# Substitutions in an antibody Fv against a toxin-antitoxin repressor

The target was the cytotoxic translational repressor of a toxin-antitoxin stability system.

Target sequence: MNKINWTSKATKQARKLDRPVRVAIVDAVEQLAEMPDCQNVKALTNHLYGYRLRVGNYRVLFDWDGSIKIVEIQEVRKRDERTY

Starting Fv, with heavy (HC) and light (LC) chains each numbered sequentially: VH: EVQLQQSGGELAKPGASVKMSCKSSGYTFTLYMMHWAKQAAGAGLEWIGYIFPLVGSIAYNAAFKGKATLAADKSSSTAYMAAAALTSEDSAVYYCARPDDDGQMYWGQGTTLTVSS VL: DVLMTQAPLTLPVSLGDQASISCRSSQALDEDPGNSDLEWYLQKPGQSPALLIYKISNRASGVPDRFSGSGSGTDFTLKISRVEAEDLGVYYCFQEREDEDTFGGGTKLEIK

Computed backbone of the complex, before any changes:
């Protein structure tokens, strides 16, 4: 199982979400402990971050290092703010 | 009604440690970030750090790394701040504060720490 | 690291005067006005701080219309259109950025 770490940037983005969205995002992120065996995940190429998790109208951008079993949550953004 | 009830005043000797608490009620404790701030007598507010229990995230002002430790106990809806290796410069009022989605900010009443030599 | 500089440090006024308090950040605060993380607090004597303004210009619940916030980039202002006795105390600006949060040094609003 991977350890889930949140950057300060992602933490503050999550804090600013409406309460129902905040809970939904965190619940979905907890599933990333099972990387690489996760639904709604896409590997990104030519991007600052390695992966994207889809949660409704939101995207969670993260990095995963399978050798040390760490998932690092980098950003939480609404889909219409970026193209993926 | 949201309430933050802080633990009582502390008197400590130099070199000691203290642990103070901020007990929450009237909301779901884990869903919100909890800030801590210091205010020495005659001085302004100084941000210590935050803990966000929902995501398990903690951040510190660089000036307080190694001095302050933040923790939370979900089962008692209580946030904690500990301070180690106390000196007279640690004498202050310490506040917990919780921001809200709607521009409300809830502050505890403050805990006075006095470090006497 | 973001430094928040307030001016003046002490602002003597007469009741009924307009007051203006400045807060300047060492770096531009991110995002458009609806997402800016600049807040103003009032700490009355012997009390905990209380939120006045969030996101630069939004009044918190119960804050009278005589308080207004404005600004962008690095320069922010809190105005009080007619100072009342209950407005006396120390005003702090506060910013939230990714890596750390910072209070300004405070502005004491007091009677001449």
């Amino acid at each position: 199982m991977n350890k889930i770490n949140w950057t300060s940037k992602a933490t503050k983005q999550a804090r600013k979400l409406d309460r129902p969205v905040r809970v939904a995002i965190v619940d979905a992120v907890e599933q990333l402990a099972e990387m690489p065996d996760c639904q709604n995940v896409k590997a990104l190429t030519n991007h600052l971050y390695g992966y994207r998790l889809r949660v409704g109208n939101y995207r969670v951008l993260f990095d995963w290092d399978g050798s040390i079993k760490i998932v690092e949550i980098q950003e939480v953004r609404k889909r219409d703010e970026r193209t993926y | 009604e949201v309430q933050l009830q802080q633990s009582g005043g502390e008197l400590a000797k130099p070199g000691a440690s203290v642990k103070m608490s901020c007990k929450s009620s009237g909301y779901t404790f884990t869903l919100y970030m909890m800030h801590w701030a210091k205010q020495a007598a005659g001085a302004g507010l100084e941000w210590i750090g935050y803990i966000f229990p929902l995501v398990g995230s903690i951040a510190y002002n660089a000036a307080f790394k190694g001095k302050a430790t933040l923790a939370a106990d979900k089962s008692s809806s209580t946030a904690y701040m500990a301070a180690a290796a106390l000196t007279s410069e640690d004498s202050a009022v310490y506040y917990c504060a919780r921001p809200d989605d709607d521009g409300q900010m809830y502050w505890g009443q403050g805990t006075t720490l006095t470090v006497s030599s | 690291d973001v430094l928040m500089t307030q001016a003046p440090l002490t602002l003597p006024v007469s009741l009924g005067d307009q007051a203006s308090i400045s807060c300047r950040s060492s770096q531009a605060l991110d995002e458009d006005p609806g997402n800016s993380d600049l807040e103003w607090y009032l700490q009355k004597p012997g009390q905990s701080p209380a939120l006045l303004i969030y996101k630069i210009s939004n009044r918190a619940s119960g804050v009278p219309d005589r308080f207004s916030g404005s600004g962008s980039g690095t320069d922010f202002t809190l105005k009080i259109s007619r100072v009342e006795a209950e407005d006396l105390g120390v005003y702090y600006c506060f910013q939230e950025r990714e890596d750390e949060d910072t209070f300004g040094g405070g502005t004491k609003l007091e009677i001449k």

All structures and outcomes here were computed from models of the interface, and none was measured.

## The heavy-chain loops and the charged contacts

The first mutant, M to L at HC position 33, was expected to reduce affinity. The methionine had rested against target R15, and with leucine the complex could not be modelled reliably. A shorter, branched side chain may have lacked the necessary reach.

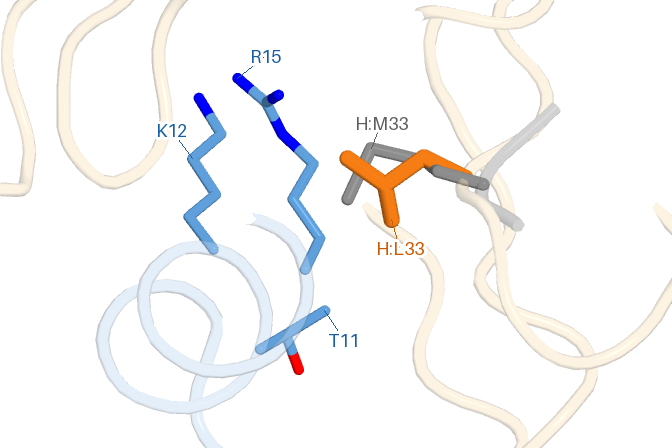
M to L at HC position 33, with the old side chain gray, the new one orange and target T11, K12 and R15 blue. Each close-up shows one of several predicted models, with close polar atoms joined by dashes; only those that persist from model to model count as bonds in the text.

Y to N at HC position 50 was expected to reduce affinity sharply. The ring had lain against target T11 and K12, a broad contact that asparagine probably could not replace. No dependable structure emerged.

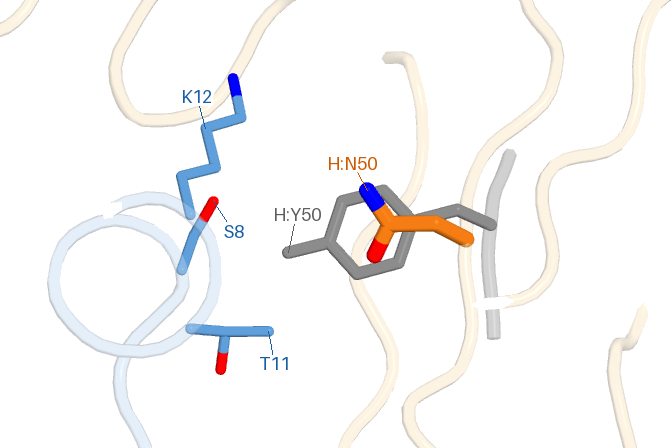
Y to N at HC position 50, with target S8, T11 and K12.

Combining T to K at HC position 28, D to L at HC position 101 and E to R at LC position 98 brought a large predicted loss of affinity. HC T28 had hydrogen-bonded to target R19, while HC D101 and LC E98 had formed salt bridges with target R22 and K9, respectively. The mutant's placement was uncertain. Added positive charge plausibly clashed with this basic surface, though no substitution could be blamed individually.

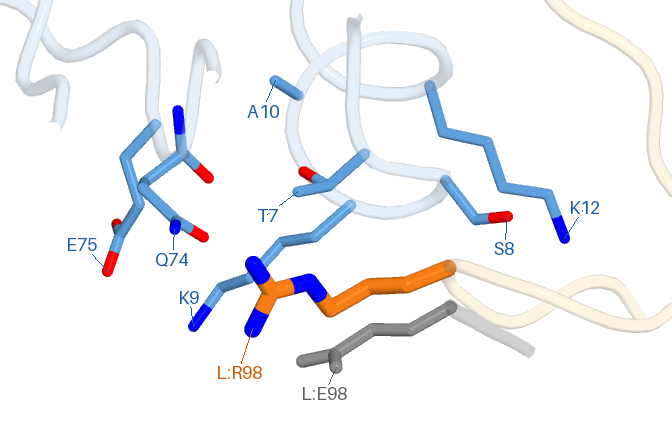
E to R at LC position 98, overlaid on the parent's pose, with target residues including S8, K9 and K12.

S to A at HC position 57 was expected to enhance affinity, and this mutant became the parent for further substitutions. Alanine gave up serine's hydrogen bond to target T11 but still nestled against that residue. The bond may not have repaid the cost of stripping water from the hydroxyl.

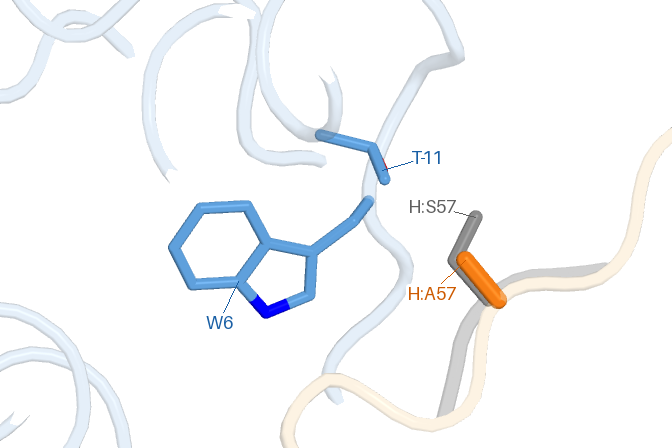
S to A at HC position 57, with target W6 and T11.

## The light-chain loops and CDR-H2

The next mutant carried L to I at HC position 54, D to E at LC position 37 and D to P at LC position 99. Predicted affinity hardly moved, so the parent stayed. HC I54 kept the contact with target V26 but traded R22 for V23. LC E37 reached target R15 and K16 to form salt bridges, while LC position 99 remained marginal and LC E96 lost its packing against target K12. Gains and losses may have cancelled.

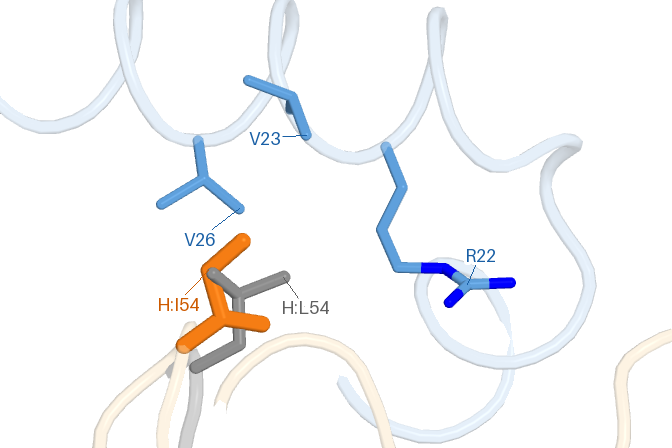
L to I at HC position 54, with target R22, V23 and V26.

With D to N at LC position 101, affinity was expected to fall steeply. The aspartate had formed a salt bridge with target K12, and the mutant gave no trustworthy model. Because asparagine is similar in size but neutral, the charge was probably what mattered.

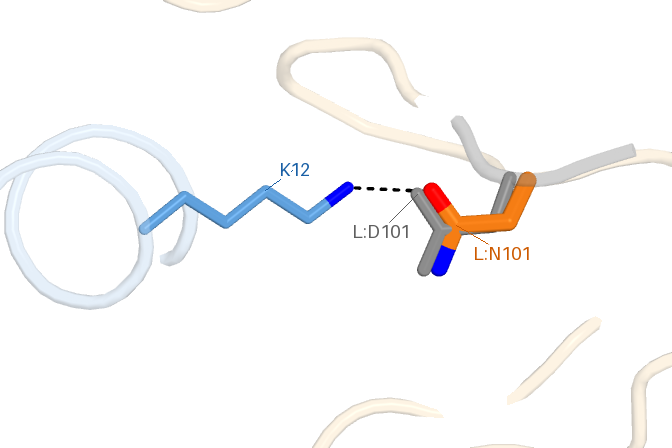
D to N at LC position 101, with target K12.

N to V at LC position 35 enhanced predicted affinity and was carried forward. Asparagine had made no lasting contact, whereas valine settled against target K9, K12 and Q13, whose polar tips sit on hydrocarbon stems. LC D32 gained a hydrogen bond to target Q13, and LC P33 and S36 gained backbone hydrogen bonds with target K16, although HC Y50 lost its contact with target K12. Valine may have seated the whole CDR-L1 loop.

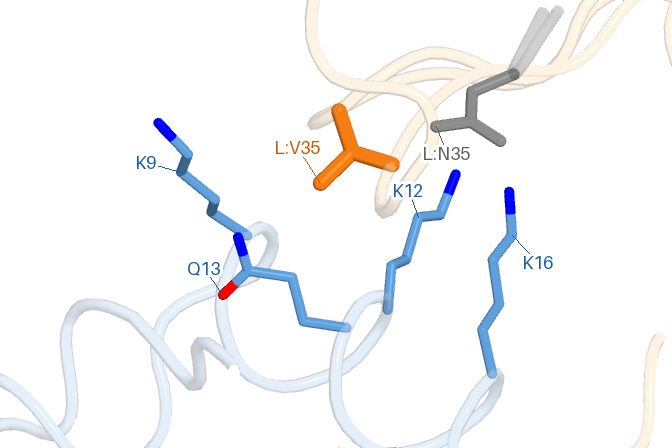
N to V at LC position 35, with the old binder overlaid on the new pose beside target K9, K12, Q13 and K16.

L to Q at HC position 54 was expected to reduce affinity greatly. Leucine had leaned on target R22 and V26, and glutamine left the binding mode unresolved. Given the earlier tolerance of isoleucine, this site appeared to prefer a nonpolar side chain.

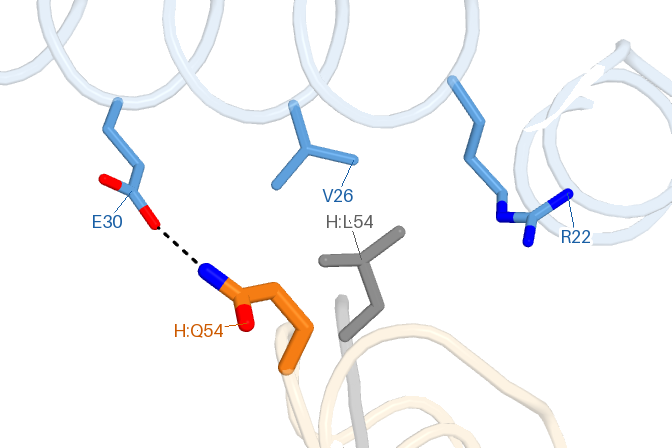
L to Q at HC position 54, with target R22, V26 and E30.

Together, V to I at HC position 55, Q to L at HC position 104 and G to L at LC position 34 left expected affinity about the same, and the parent was retained. HC I55 added target T11 and V26 to the existing W6 contact, LC L34 met target Q13, and HC position 104 stayed disengaged. HC Y50 regained target K12, but HC F52 and A57 lost target T11, and HC F52 also lost target A14. The larger isoleucine may simply have displaced its neighbours.

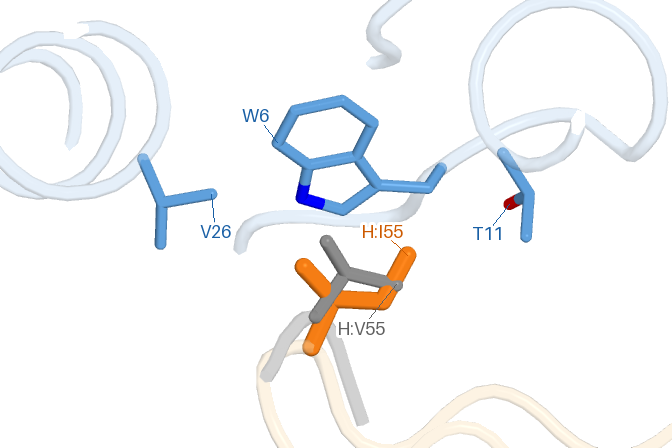
V to I at HC position 55, with target W6, T11 and V26.

## Around target Q13 and K16

On its own, D to E at LC position 37 was expected to reduce affinity. A glancing contact with target K16 became a salt bridge, LC V35 gained a backbone hydrogen bond with that lysine, and LC E98 paired with target K9. However, the hydrogen bonds of LC D32, P33 and S36 disappeared. These had not yet formed when the same substitution appeared in a neutral combination, which might explain the different result.

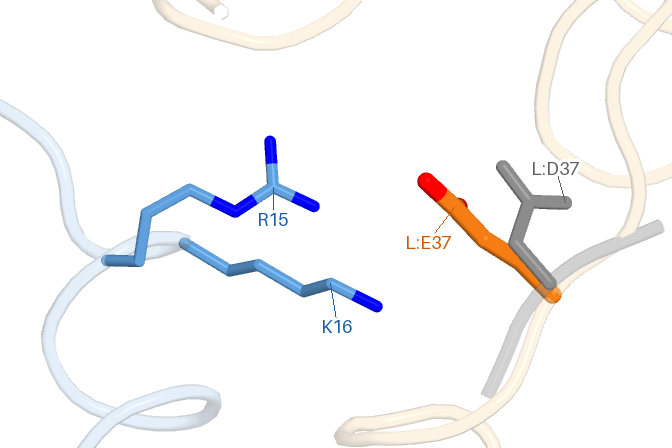
D to E at LC position 37, with target R15 and K16.

A mutant joining Q to L at HC position 104, D to E at LC position 30 and G to L at LC position 34 was expected to enhance affinity, and became the parent. Of these, only LC L34 steadily touched the target, covering Q13 and K16, which glycine had merely grazed. HC M33 gained contacts with target T11 and K12, and HC D100 a backbone hydrogen bond with target R15. HC F52 lost target A14, and HC D101 its salt bridge to target R22. Both leucines had also appeared in a neutral mutant, so no single substitution could take the credit.

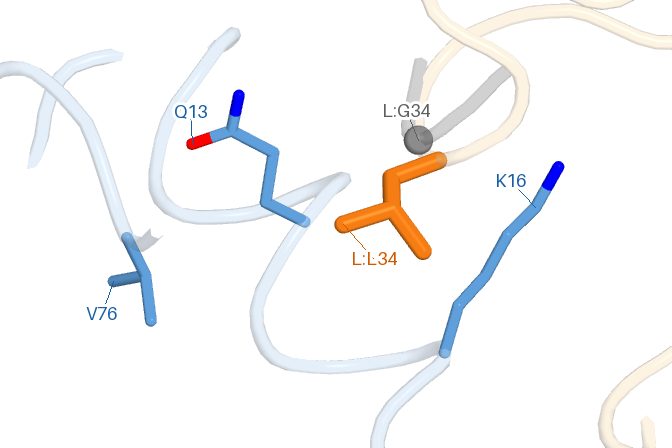
G to L at LC position 34, with target Q13, K16 and V76.

## Both chains along the target helices

L to F at HC position 31, S to N at LC position 36 and E to D at LC position 96 jointly caused a large drop in predicted affinity. HC L31 had engaged target R19, R22 and V23, LC S36 had bonded with target K16, and LC E96 had formed salt bridges with target K12, R15 and K16. A bulky ring or a shortened acid could have disrupted these, but without a reliable structure the cause remained open.

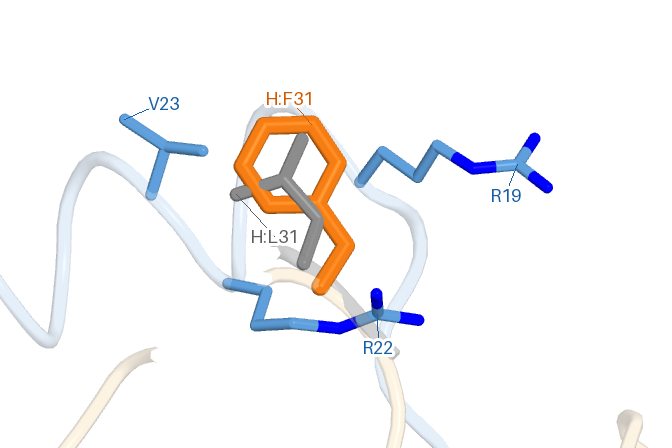
L to F at HC position 31, with target R19, R22 and V23.

For L to F at LC position 34, no appreciable change in affinity was expected, and leucine stayed. Phenylalanine kept the contact with target Q13 but not K16, so its extra bulk apparently added little.

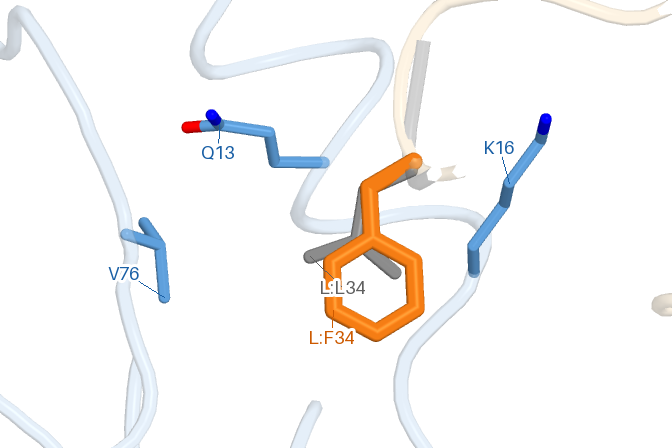
L to F at LC position 34, with target Q13, K16 and V76.

Y to D at HC position 50 was expected to reduce affinity severely, and yielded no convincing complex. Tyrosine had covered target T11 and K12. Aspartate fared as asparagine had, despite the nearby lysine, suggesting that the ring's surface mattered more than complementary charge.

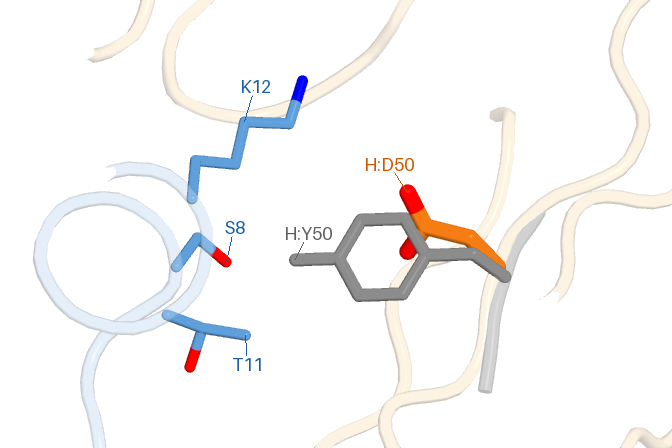
Y to D at HC position 50, with target S8, T11 and K12.

After S to L at LC position 36, predicted affinity was far lower. Leucine only brushed target K16, and the backbone hydrogen bonds from LC positions 33 and 36 to that lysine vanished, although LC L34 gained one. The larger side chain may have distorted the loop.

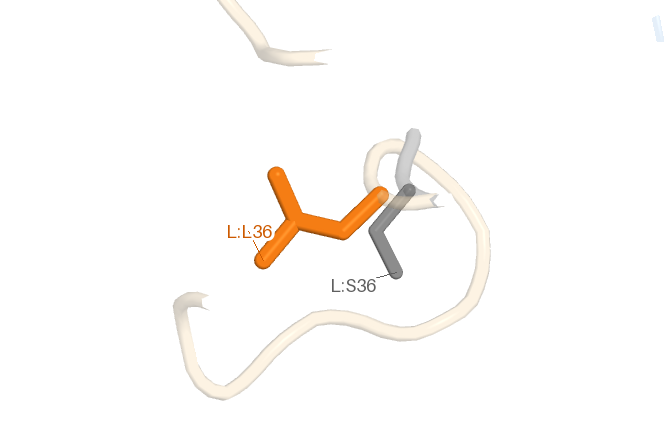
S to L at LC position 36, with no target residue near enough to be drawn.

## The interface as a whole

The best design carried S to A at HC position 57, Q to L at HC position 104, D to E at LC position 30, G to L at LC position 34 and N to V at LC position 35. Together these were expected to enhance affinity greatly over the start, with moderate confidence in the modelled interface.

Final sequence: VH: EVQLQQSGGELAKPGASVKMSCKSSGYTFTLYMMHWAKQAAGAGLEWIGYIFPLVGAIAYNAAFKGKATLAADKSSSTAYMAAAALTSEDSAVYYCARPDDDGLMYWGQGTTLTVSS VL: DVLMTQAPLTLPVSLGDQASISCRSSQALEEDPLVSDLEWYLQKPGQSPALLIYKISNRASGVPDRFSGSGSGTDFTLKISRVEAEDLGVYYCFQEREDEDTFGGGTKLEIK

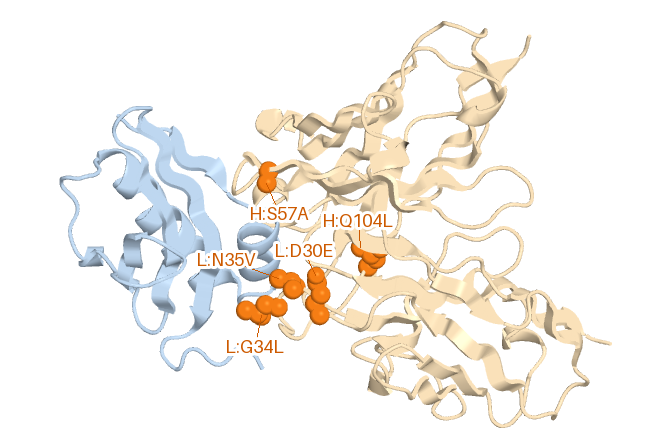
The final complex, with the target pale blue, the binder pale orange and side chains that differ from the start as orange spheres.

The predictions favored a binder that met this basic target with both acids and nonpolar surface. LC D101 supplied negative charge to target K12, and LC E96 to target K12, R15 and K16. The preferred packing residues were methionine at HC position 33, tyrosine at HC position 50, alanine at HC position 57 and aliphatic side chains at HC positions 31, 54 and 55. In CDR-L1, the models favored valine at LC position 35 and a small serine at LC position 36, and accepted leucine or phenylalanine at LC position 34.

They argued against neutralizing LC D101, making the binder more positive, or placing small polar residues at HC position 50 and glutamine at HC position 54. They also disfavored disturbing the CDR-L1 hydrogen bonds to target Q13 and K16, even in exchange for a new salt bridge.